Mutating a nanobody against phosphoglycerate mutase

Target, a 2,3-diphosphoglycerate-dependent phosphoglycerate mutase from Bacillaceae: MLTIYLVRHGQTEWNLEGRLQGWGNGELTKEGINDALALGRRLINVPIDLIYSSSSKRAYQTAELITGSRDIPIIQDDALREMGFGDWEGRIRTEIEKEYEHEYKAFWETPHLYNRNSGELFSHVIDRVVSAFNEIVEKHPSGTVMVVSHSITLRVLIAYIKKLPLDKLFTQKPGLGNTSLTKIVVKDGHPEIIFEGDMSHKVK

Starting binder, a 116-residue nanobody (VHH): QLQLVESGGGLVQAGGSMRLSCAASGTLNIITMGWHRQAPGKQRELVAKILLDIIVYDDSVKGRFTISRDNTKNTVYLQMNSLKVEDTAVYYCAARRNTRIMPRYWGQGTQVTVSS

The predicted pose of the binder on its target:
């Protein structure tokens, strides 16, 4: 039996400003840092064998903060990065919505129809995150691992596990707040979500 | 692969000050360096760390301890002021390199003893 914890990186200044990040990077806020530390304290008694982290700075900083004083190795993986947004990266969402109304609407409402010449499509994210997840499951027949990643990437993975179509991607509940914790158990290669998007560490 | 050498520990009276240093060897792409401590019978705990451009302190040392870094020497310092008996512990330097696999490296530890 393998246990997998999924974690969305801590809050960044770009989250507060409403900017798309993708392969760009906003700096962690004080709240983001404190939430990551709180998650680490929540999990102090959970034996974690290693952490797979997105190679994005905000993700591996979150992973390091979660470890506290524990001897947990961190493995960076480009496949766990956020969806690439290309020339939308660093731009404020309300400005993007005004300039690219049709594409922006497709992104949130009909992701299977979303298409731009810049950045990634949802099919690209699905291919790389599902491949990375299956490799993790294959490499770890038992034990406990953590995956620190991003909103869209983790939603895609959760939808894959639930066998949901892409047009249900943003209707899932609960949503994934910064530092949210999702628990998956894999038994005989079959993943099951135990809980999703839990934020209970933020109340100390 | 990565060697960490602590110095500066010892005995000090409560209310006193002490400075620890930790030097990392080699040409290094270090993502984090910091200090952890372990008191007798307790789990090792974070004291302070520098994580790229982020500085983090445990609440018990905020305002009393200051972590700083000399990037030209790959050295991190912990200035400990207003020391309390509760600060008595073995202090360990720790670091990670910014490589694909980032294990944590530890120094040998240095004893800090605060007498009443």
């Amino acid at each position: 039996m393998l246990t997998i914890y999924l974690v969305r990186h801590g809050q960044t200044e770009w989250n507060l400003e409403g900017r798309l990040q993708g392969w760009g990077n906003g700096e962690l806020t004080k709240e983001g840092i404190n939430d990551a530390l709180a998650l680490g304290r929540r999990l102090i008694n959970v034996p974690i064998d290693l952490i797979y982290s997105s190679s994005s700075k905000r993700a591996y900083q979150t992973a390091e903060l979660i470890t506290g004083s524990r001897d947990i190795p961190i493995i960076q993986d480009d496949a766990l990065r956020e969806m690439g947004f290309g020339d939308w990266e660093g731009r404020i969402r309300t400005e993007i919505e005004k300039e690219y109304e049709h594409e922006y609407k497709a992104f949130w409402e009909t992701p299977h129809l979303y298409n731009r010449n810049s950045g990634e499509l949802f099919s690209h994210v699905i291919d790389r995150v599902v491949s990375a997840f299956n490799e993790i499951v294959e490499k770890h027949p038992s034990g406990t691992v953590m995956v620190v990643s991003h909103s869209i990437t983790l939603r895609v993975l959760i939808a894959y596990i639930k066998k949901l179509p892409l047009d249900k991607l943003f209707t899932q509940k609960p949503g994934l707040g910064n530092t949210s914790l999702t628990k998956i158990v894999v038994k005989d290669g079959h993943p099951e979500i135990i809980f999703e998007g839990d934020m209970s560490h933020k109340v100390k | 692969q990565l060697q960490l050498v602590e110095s500066g520990g010892g005995l000090v009276q409560a209310g006193g000050s002490m400075r620890l240093s930790c030097a990392a060897s080699g040409t290094l792409n270090i993502i984090t360096m910091g200090w952890h401590r372990q008191a007798p019978g307790k789990q090792r705990e974070l004291v302070a760390k520098i994580l790229l451009d982020i500085i983090v302190y445990d609440d018990s040392v905020k305002g009393r301890f200051t972590i700083s870094r000399d990037n030209t020497k790959n050295t991190v310092y912990l200035q400990m002021n207003s020391l309390k008996v509760e600060d008595t512990a073995v202090y360990y330097c720790a670091a990670r390199r910014n490589t694909r696999i980032m294990p944590r490296y530890w120094g040998q530890g240095t004893q800090v003893t605060v007498s009443s």

The site on the target is largely helical. The helices present hydrophobic Ile33, Leu37 and Leu65, aromatic Tyr60, polar Gln61 and Thr67, and charged Lys57 and Glu64. A loop from Gly68 to Pro73 leads into a strand carrying Ile74 and Gln76.

All structures and effects on binding described here are computed rather than measured. Residues are numbered sequentially along each chain, not by an antibody scheme. Each step mutates the reference, meaning the best design so far, and is judged against it. The starting nanobody is the first reference.

1. Q: Does L51V in CDR2 compromise recognition of the target? A: Yes, predicted recognition is severely compromised. The binder's Leu51 rests against target Gln61, Glu64 and Leu65, and its backbone hydrogen-bonds to Gln61. The shorter valine loses both Leu65 and that bond. Binder His36 and Leu46 also lose hydrogen bonds to target Ser69, although binder Lys49 gains one to the Glu64 backbone. In this background, shortening the side chain seems to disturb how the nanobody sits. Leu51 stays in the reference.

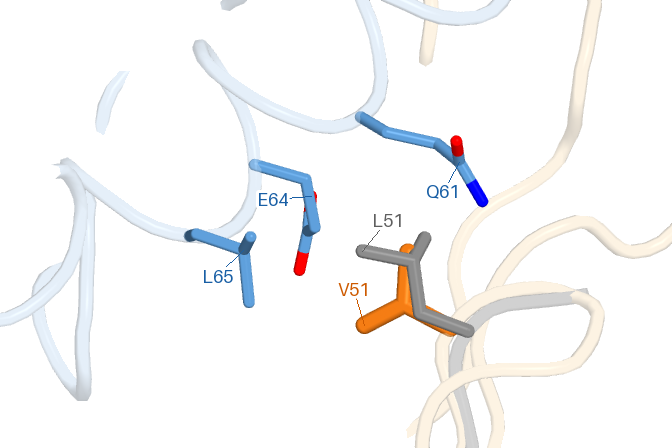
L51V, with the old side chain in gray, the new one in orange, and target Gln61, Glu64 and Leu65 in blue. Here and below, any dashes link polar atoms that lie close in one sampled model; some don't hold up in repeat predictions, and the text doesn't count them.

2. Q: State whether I54T in CDR2 is favourable or unfavourable for binding. A: Neither; it looks neutral in the prediction. The binder's Ile54 touches target Leu28 and Ile33, whereas the smaller, more polar threonine reaches only Ile33. Meanwhile, binder Asn98 gains packing and a hydrogen bond with target Tyr60, and binder Asp53 is no longer near the like charge of target Glu27. These changes may offset one another. The mutation is not kept.

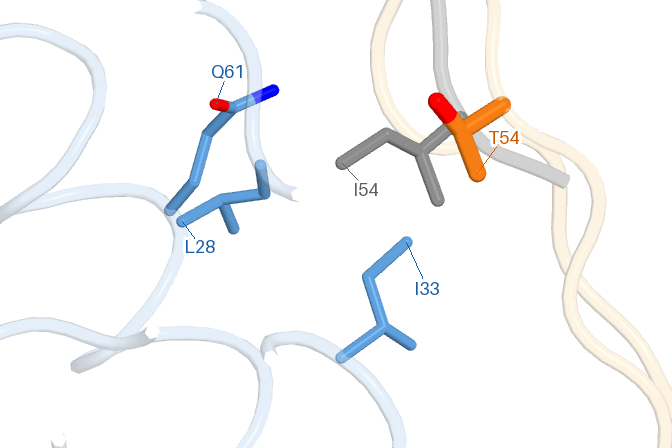
I54T beside target Leu28, Ile33 and Gln61.

3. Q: Compared with the reference, does the I31V version have improved binding? A: No, predicted binding has declined. In CDR1, both isoleucine and valine lie against target Tyr60, so the contacts do not explain the decline. Valine is one carbon smaller and may cover the ring less well. The reference is unchanged.

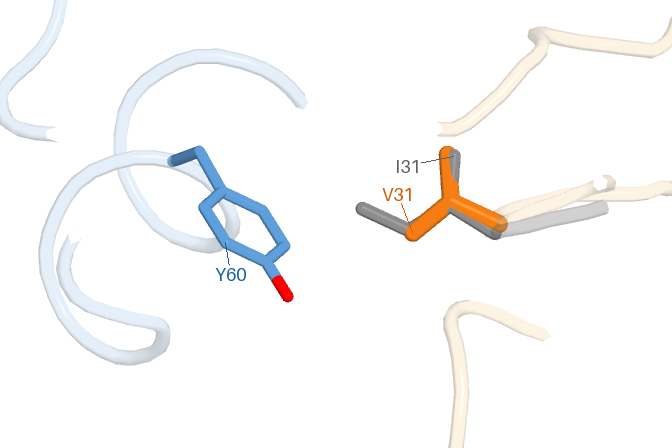
I31V beside target Tyr60.

4. Q: What does I31V+L51V+L52D do to affinity for the target? A: It raises predicted affinity. The binder's Val31 still meets target Tyr60, while Val51 retains only target Glu64. In CDR2, Leu52 lay against the target's polar Lys57 and Gln61; aspartate keeps the Lys57 contact and hydrogen-bonds to Gln61. Binder Lys49 gains bonds to the target backbone at Glu64 and Gly68, and binder Asn98 gains one to Tyr60. The hydrogen bonds to target Ser69 and the contact with target Leu28 are lost. Since each valine was harmful alone, a better polar match at position 52 is a plausible explanation, but L52D is not tested alone and the mutations may depend on one another. All three enter the new reference.

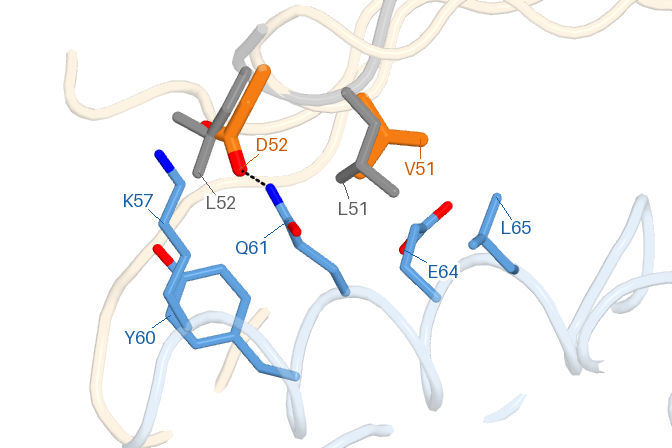
L51V and L52D with target Lys57, Tyr60, Gln61, Glu64 and Leu65.

5. Q: Is there any binding benefit from R96N+N98I+R100Y in CDR3? A: None; it is a major predicted liability. In the reference, binder Arg96 forms a salt bridge with target Glu64, bonds to the backbone of Ile72 and leans on Ile74. Binder Asn98 hydrogen-bonds to target Tyr60 and Gln76, and binder Arg100 pairs backbones with Gln76. The variant cannot be placed reliably on the target, so its contacts are unknown. Asparagine cannot form the salt bridge, and isoleucine's side chain cannot hydrogen-bond, but no single mutation can be blamed. The set is discarded.

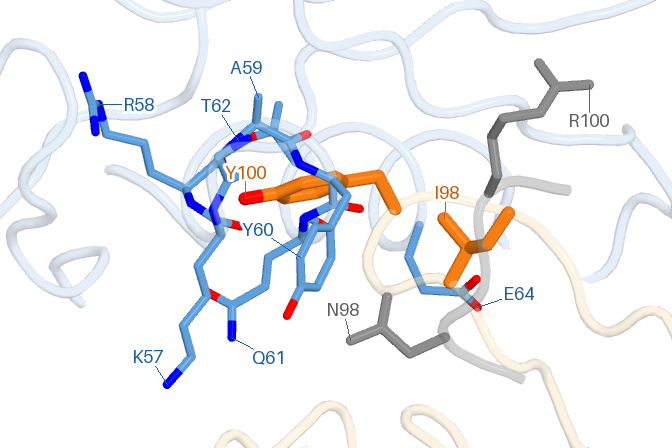
R100Y and N98I, laid onto the earlier design's pose, with target residues including Lys57, Tyr60, Gln61 and Glu64.

6. Q: How would you characterise the impact of I54Y on the bound state? A: The modelled bound state is destabilised. The binder's Ile54 now touches only target Ile33. Tyrosine adds packing against target Leu28 and Gln61, plus hydrogen bonds to Glu27 and the Leu28 backbone. The bonds to target Ser69 return, while binder Lys49 loses its bond to Gly68. These mostly richer contacts do not explain the result; perhaps accommodating a bulky ring and stripping water from its hydroxyl costs more than it repays. Ile54 stays.

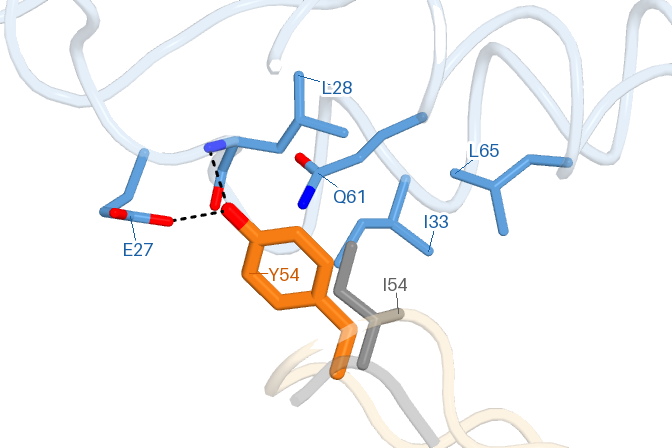
I54Y among target Glu27, Leu28, Ile33, Gln61 and Leu65.

7. Q: Does T32S in CDR1 compromise recognition of the target? A: No, recognition is predicted to improve. The binder's Thr32 simply rests against target Glu64. Serine keeps that contact and adds a hydrogen bond to it, and framework His36 regains its bond to target Ser69. Without threonine's methyl group, the hydroxyl is probably freer to turn toward the carboxylate. T32S is carried forward.

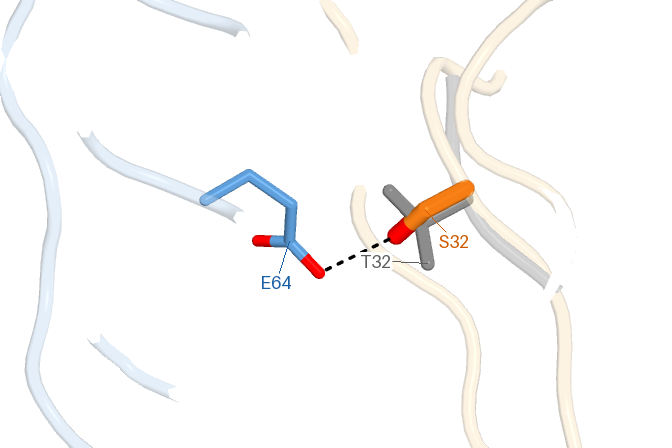
T32S beside target Glu64.

8. Q: State whether D52N is favourable or unfavourable for binding. A: Neither; it is computed to be about neutral. Like the binder's Asp52, asparagine lies against target Lys57 and hydrogen-bonds to Gln61. Binder Val51 also picks up contact with Gln61. Despite the nearby lysine, a negative charge appears unnecessary here, and a small hydrogen-bonding side chain seems sufficient. The reference keeps Asp52.

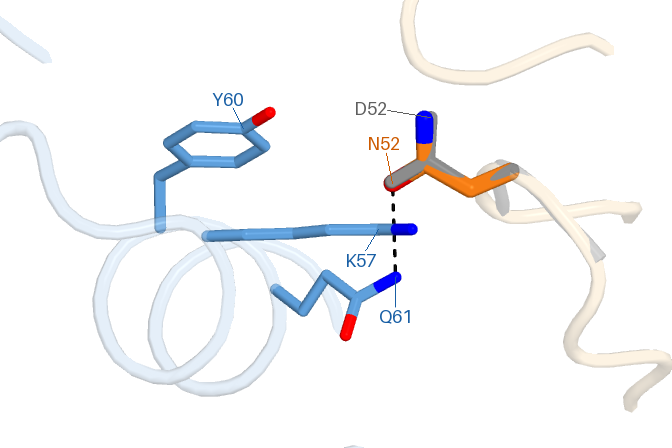
D52N with target Lys57, Tyr60 and Gln61.

9. Q: Set against the reference, does the P103R version bind the target better? A: Yes, predicted binding has improved. Neither proline nor arginine at this CDR3 position makes lasting contact with the target, so direct contacts offer no explanation. Elsewhere, binder Arg96 gains a hydrogen bond to target Thr67. Proline restricts the backbone, and replacing it may let the loop settle more comfortably. P103R joins the reference.

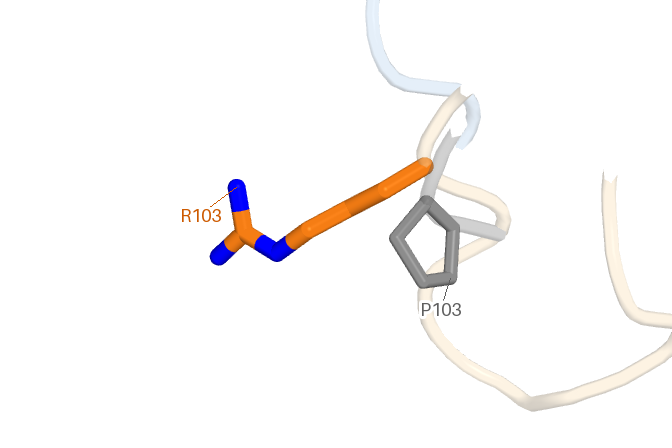
P103R, with no target residue near enough to be drawn.

10. Q: What does M102L in CDR3 do to affinity? A: It lowers the expected affinity. The binder's Met102 lies across target Tyr60, Ile74 and Gln76, and its backbone bonds to that of Ile74. Leucine keeps the strand contacts but loses Tyr60, to which binder Asn98 also stops bonding. Packing against target Glu64 passes from binder Ser32 to Arg96. Methionine's longer, unbranched chain probably spans helix and strand in a way leucine cannot. Met102 is retained.

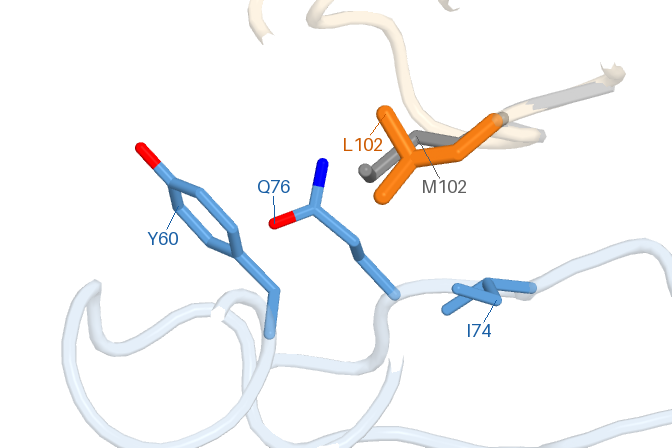
M102L with target Tyr60, Ile74 and Gln76.

11. Q: Any binding benefit from D52P+I54V+R96K? A: None; the prediction shows a large liability. The binder's Pro52 only grazes target Gln61, giving up aspartate's hydrogen bond and its Lys57 contact. Binder Val54 still meets target Ile33. Binder Lys96 preserves the salt bridge with target Glu64 but loses arginine's contacts with Thr67, Ile72 and Ile74. Bonds from binder His36 to target Ser69 and from binder Arg104 to target Thr67 also go. Losses in either CDR2 or CDR3 could be responsible, and none of the mutations is kept.

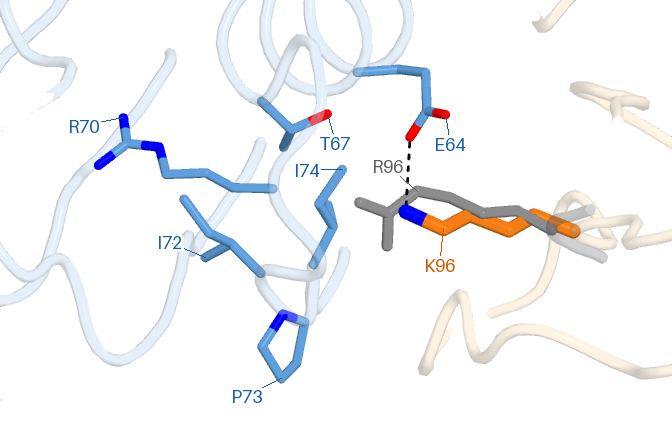
R96K with target Glu64, Thr67, Arg70, Ile72, Pro73 and Ile74.

12. Q: How would you characterise the impact of N29D+S32D+V51L on the bound state? A: Its predicted stability is essentially unaltered. Binder position 29, in CDR1, has no persistent target contact either way. Binder Asp32 replaces serine's hydrogen bond with a negative charge close to target Glu64, while Leu51 recovers packing against target Gln61 and Leu65. Binder Lys49 loses its bonds to the target backbone, and Asn98 its bond to target Tyr60. Better packing may balance charge repulsion, though the effects are not separated here. The reference stands.

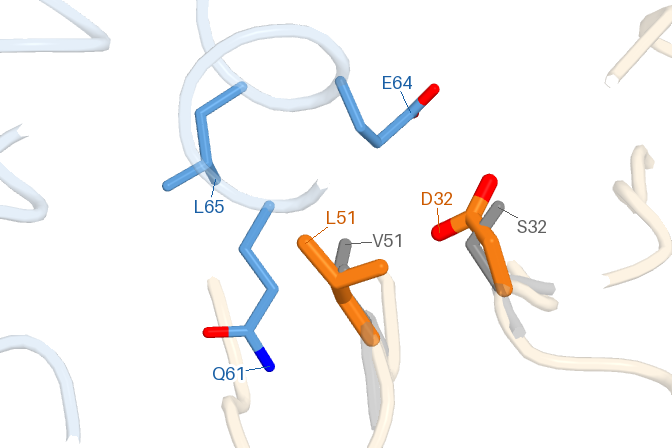
V51L and S32D with target Gln61, Glu64 and Leu65.

13. Q: Does R96K+R100I+M102L compromise recognition of the target? A: Yes, modelled recognition suffers greatly. The binder's Lys96 again holds target Glu64 without reaching Thr67, Ile72 or Ile74. Binder Ile100 preserves the backbone pairing with target Gln76. Binder Leu102 keeps its backbone bond but no longer packs against target Tyr60 or Ile74. M102L is already unfavourable alone, and the larger decline here suggests a further cost from its companions. R96K is a likely contributor, although it is not isolated. The set is dropped.

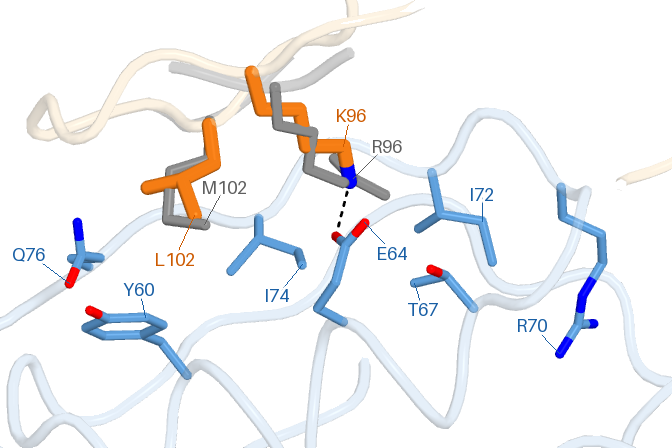
R96K and M102L with target residues including Tyr60, Glu64, Thr67, Ile74 and Gln76.

14. Q: State whether T99N in CDR3 is favourable or unfavourable for binding. A: Neither; the predicted effect looks neutral. The binder's Thr99 hydrogen-bonds to target Gln76 through its backbone, and asparagine does the same. Exchanging polar side chains thus appears to matter little. Thr99 remains.

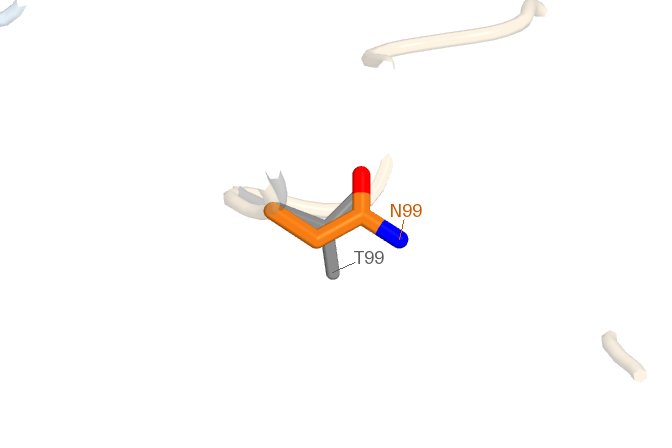
T99N, with no target residue close enough to appear.

15. Q: Compared with the reference, has the T99V version improved binding? A: No, predicted binding is on a par. Valine resembles threonine in shape but has a methyl in place of the hydroxyl. The backbone bond to target Gln76 survives, suggesting that the hydroxyl is dispensable. The mutation is not adopted.

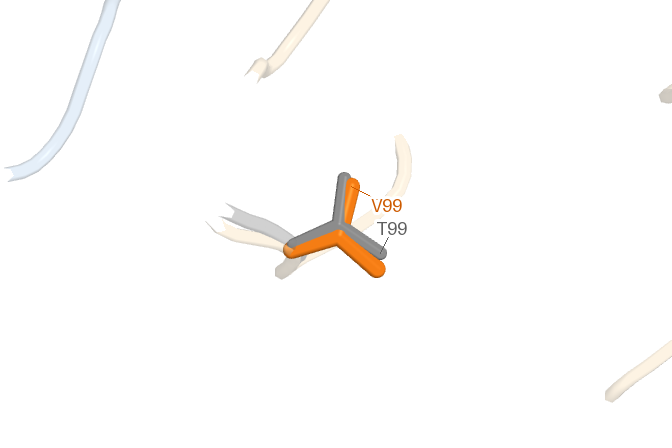
T99V, with no target residue within drawing range.

16. Q: What does T99G do to affinity for the target? A: It leaves computed affinity about unchanged. Even without a side chain, binder position 99 keeps its backbone bond to target Gln76, which is probably what counts here. Elsewhere, a hydrogen bond to target Ser69 and packing against Glu64 are gained, while bonds to Tyr60 and the Glu64 backbone are lost. The reference keeps Thr99.

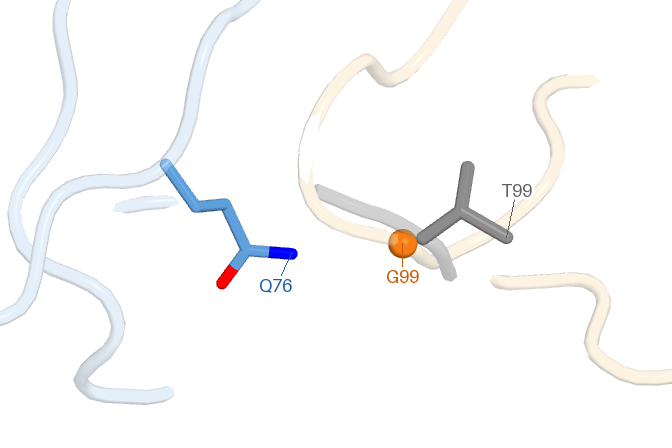
T99G beside target Gln76.

The best design is the reference established in step 9, carrying I31V+T32S+L51V+L52D+P103R. It is predicted to bind far better than the starting nanobody, and its interface is modelled with confidence.

Final sequence: QLQLVESGGGLVQAGGSMRLSCAASGTLNIVSMGWHRQAPGKQRELVAKIVDDIIVYDDSVKGRFTISRDNTKNTVYLQMNSLKVEDTAVYYCAARRNTRIMRRYWGQGTQVTVSS

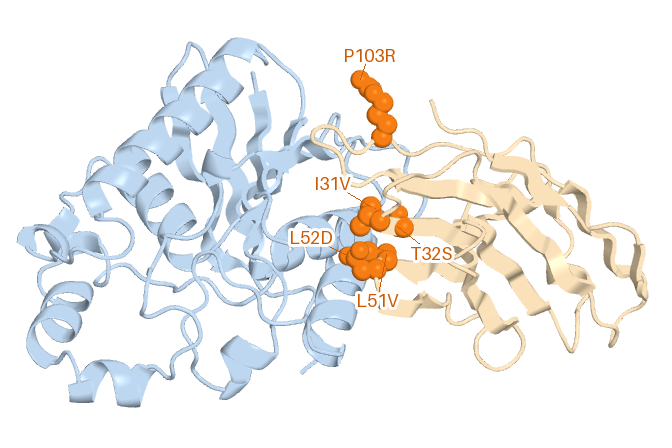
The whole final complex, with the target in pale blue, the binder in pale orange, and side chains that differ from the start as orange spheres.

The predictions favour a binder that surrounds target Glu64 with complementary partners: positive charges from Lys49, Arg96 and Arg104, and a small hydroxyl from Ser32. Arginine appears preferable at binder position 96 because it also reaches target Thr67, Ile72 and Ile74. Every variant replacing it fares far worse, although each carries other mutations. At binder position 102, long, flexible methionine is favoured for linking target Tyr60 with the strand, and arginine is preferred to proline at 103, apparently for indirect reasons.

In CDR2, the predictions favour a small polar residue at 52, either aspartate or asparagine, facing target Lys57 and Gln61. Position 54 accepts isoleucine or threonine against target Ile33. In CDR3, positions 99 and 100 hold target Gln76 through their backbones, and 99 tolerates every replacement tried. The predictions argue against tyrosine at 54, leucine at 102, and valine introduced alone at 31 or 51, since those valines feature in an improvement only together and alongside L52D.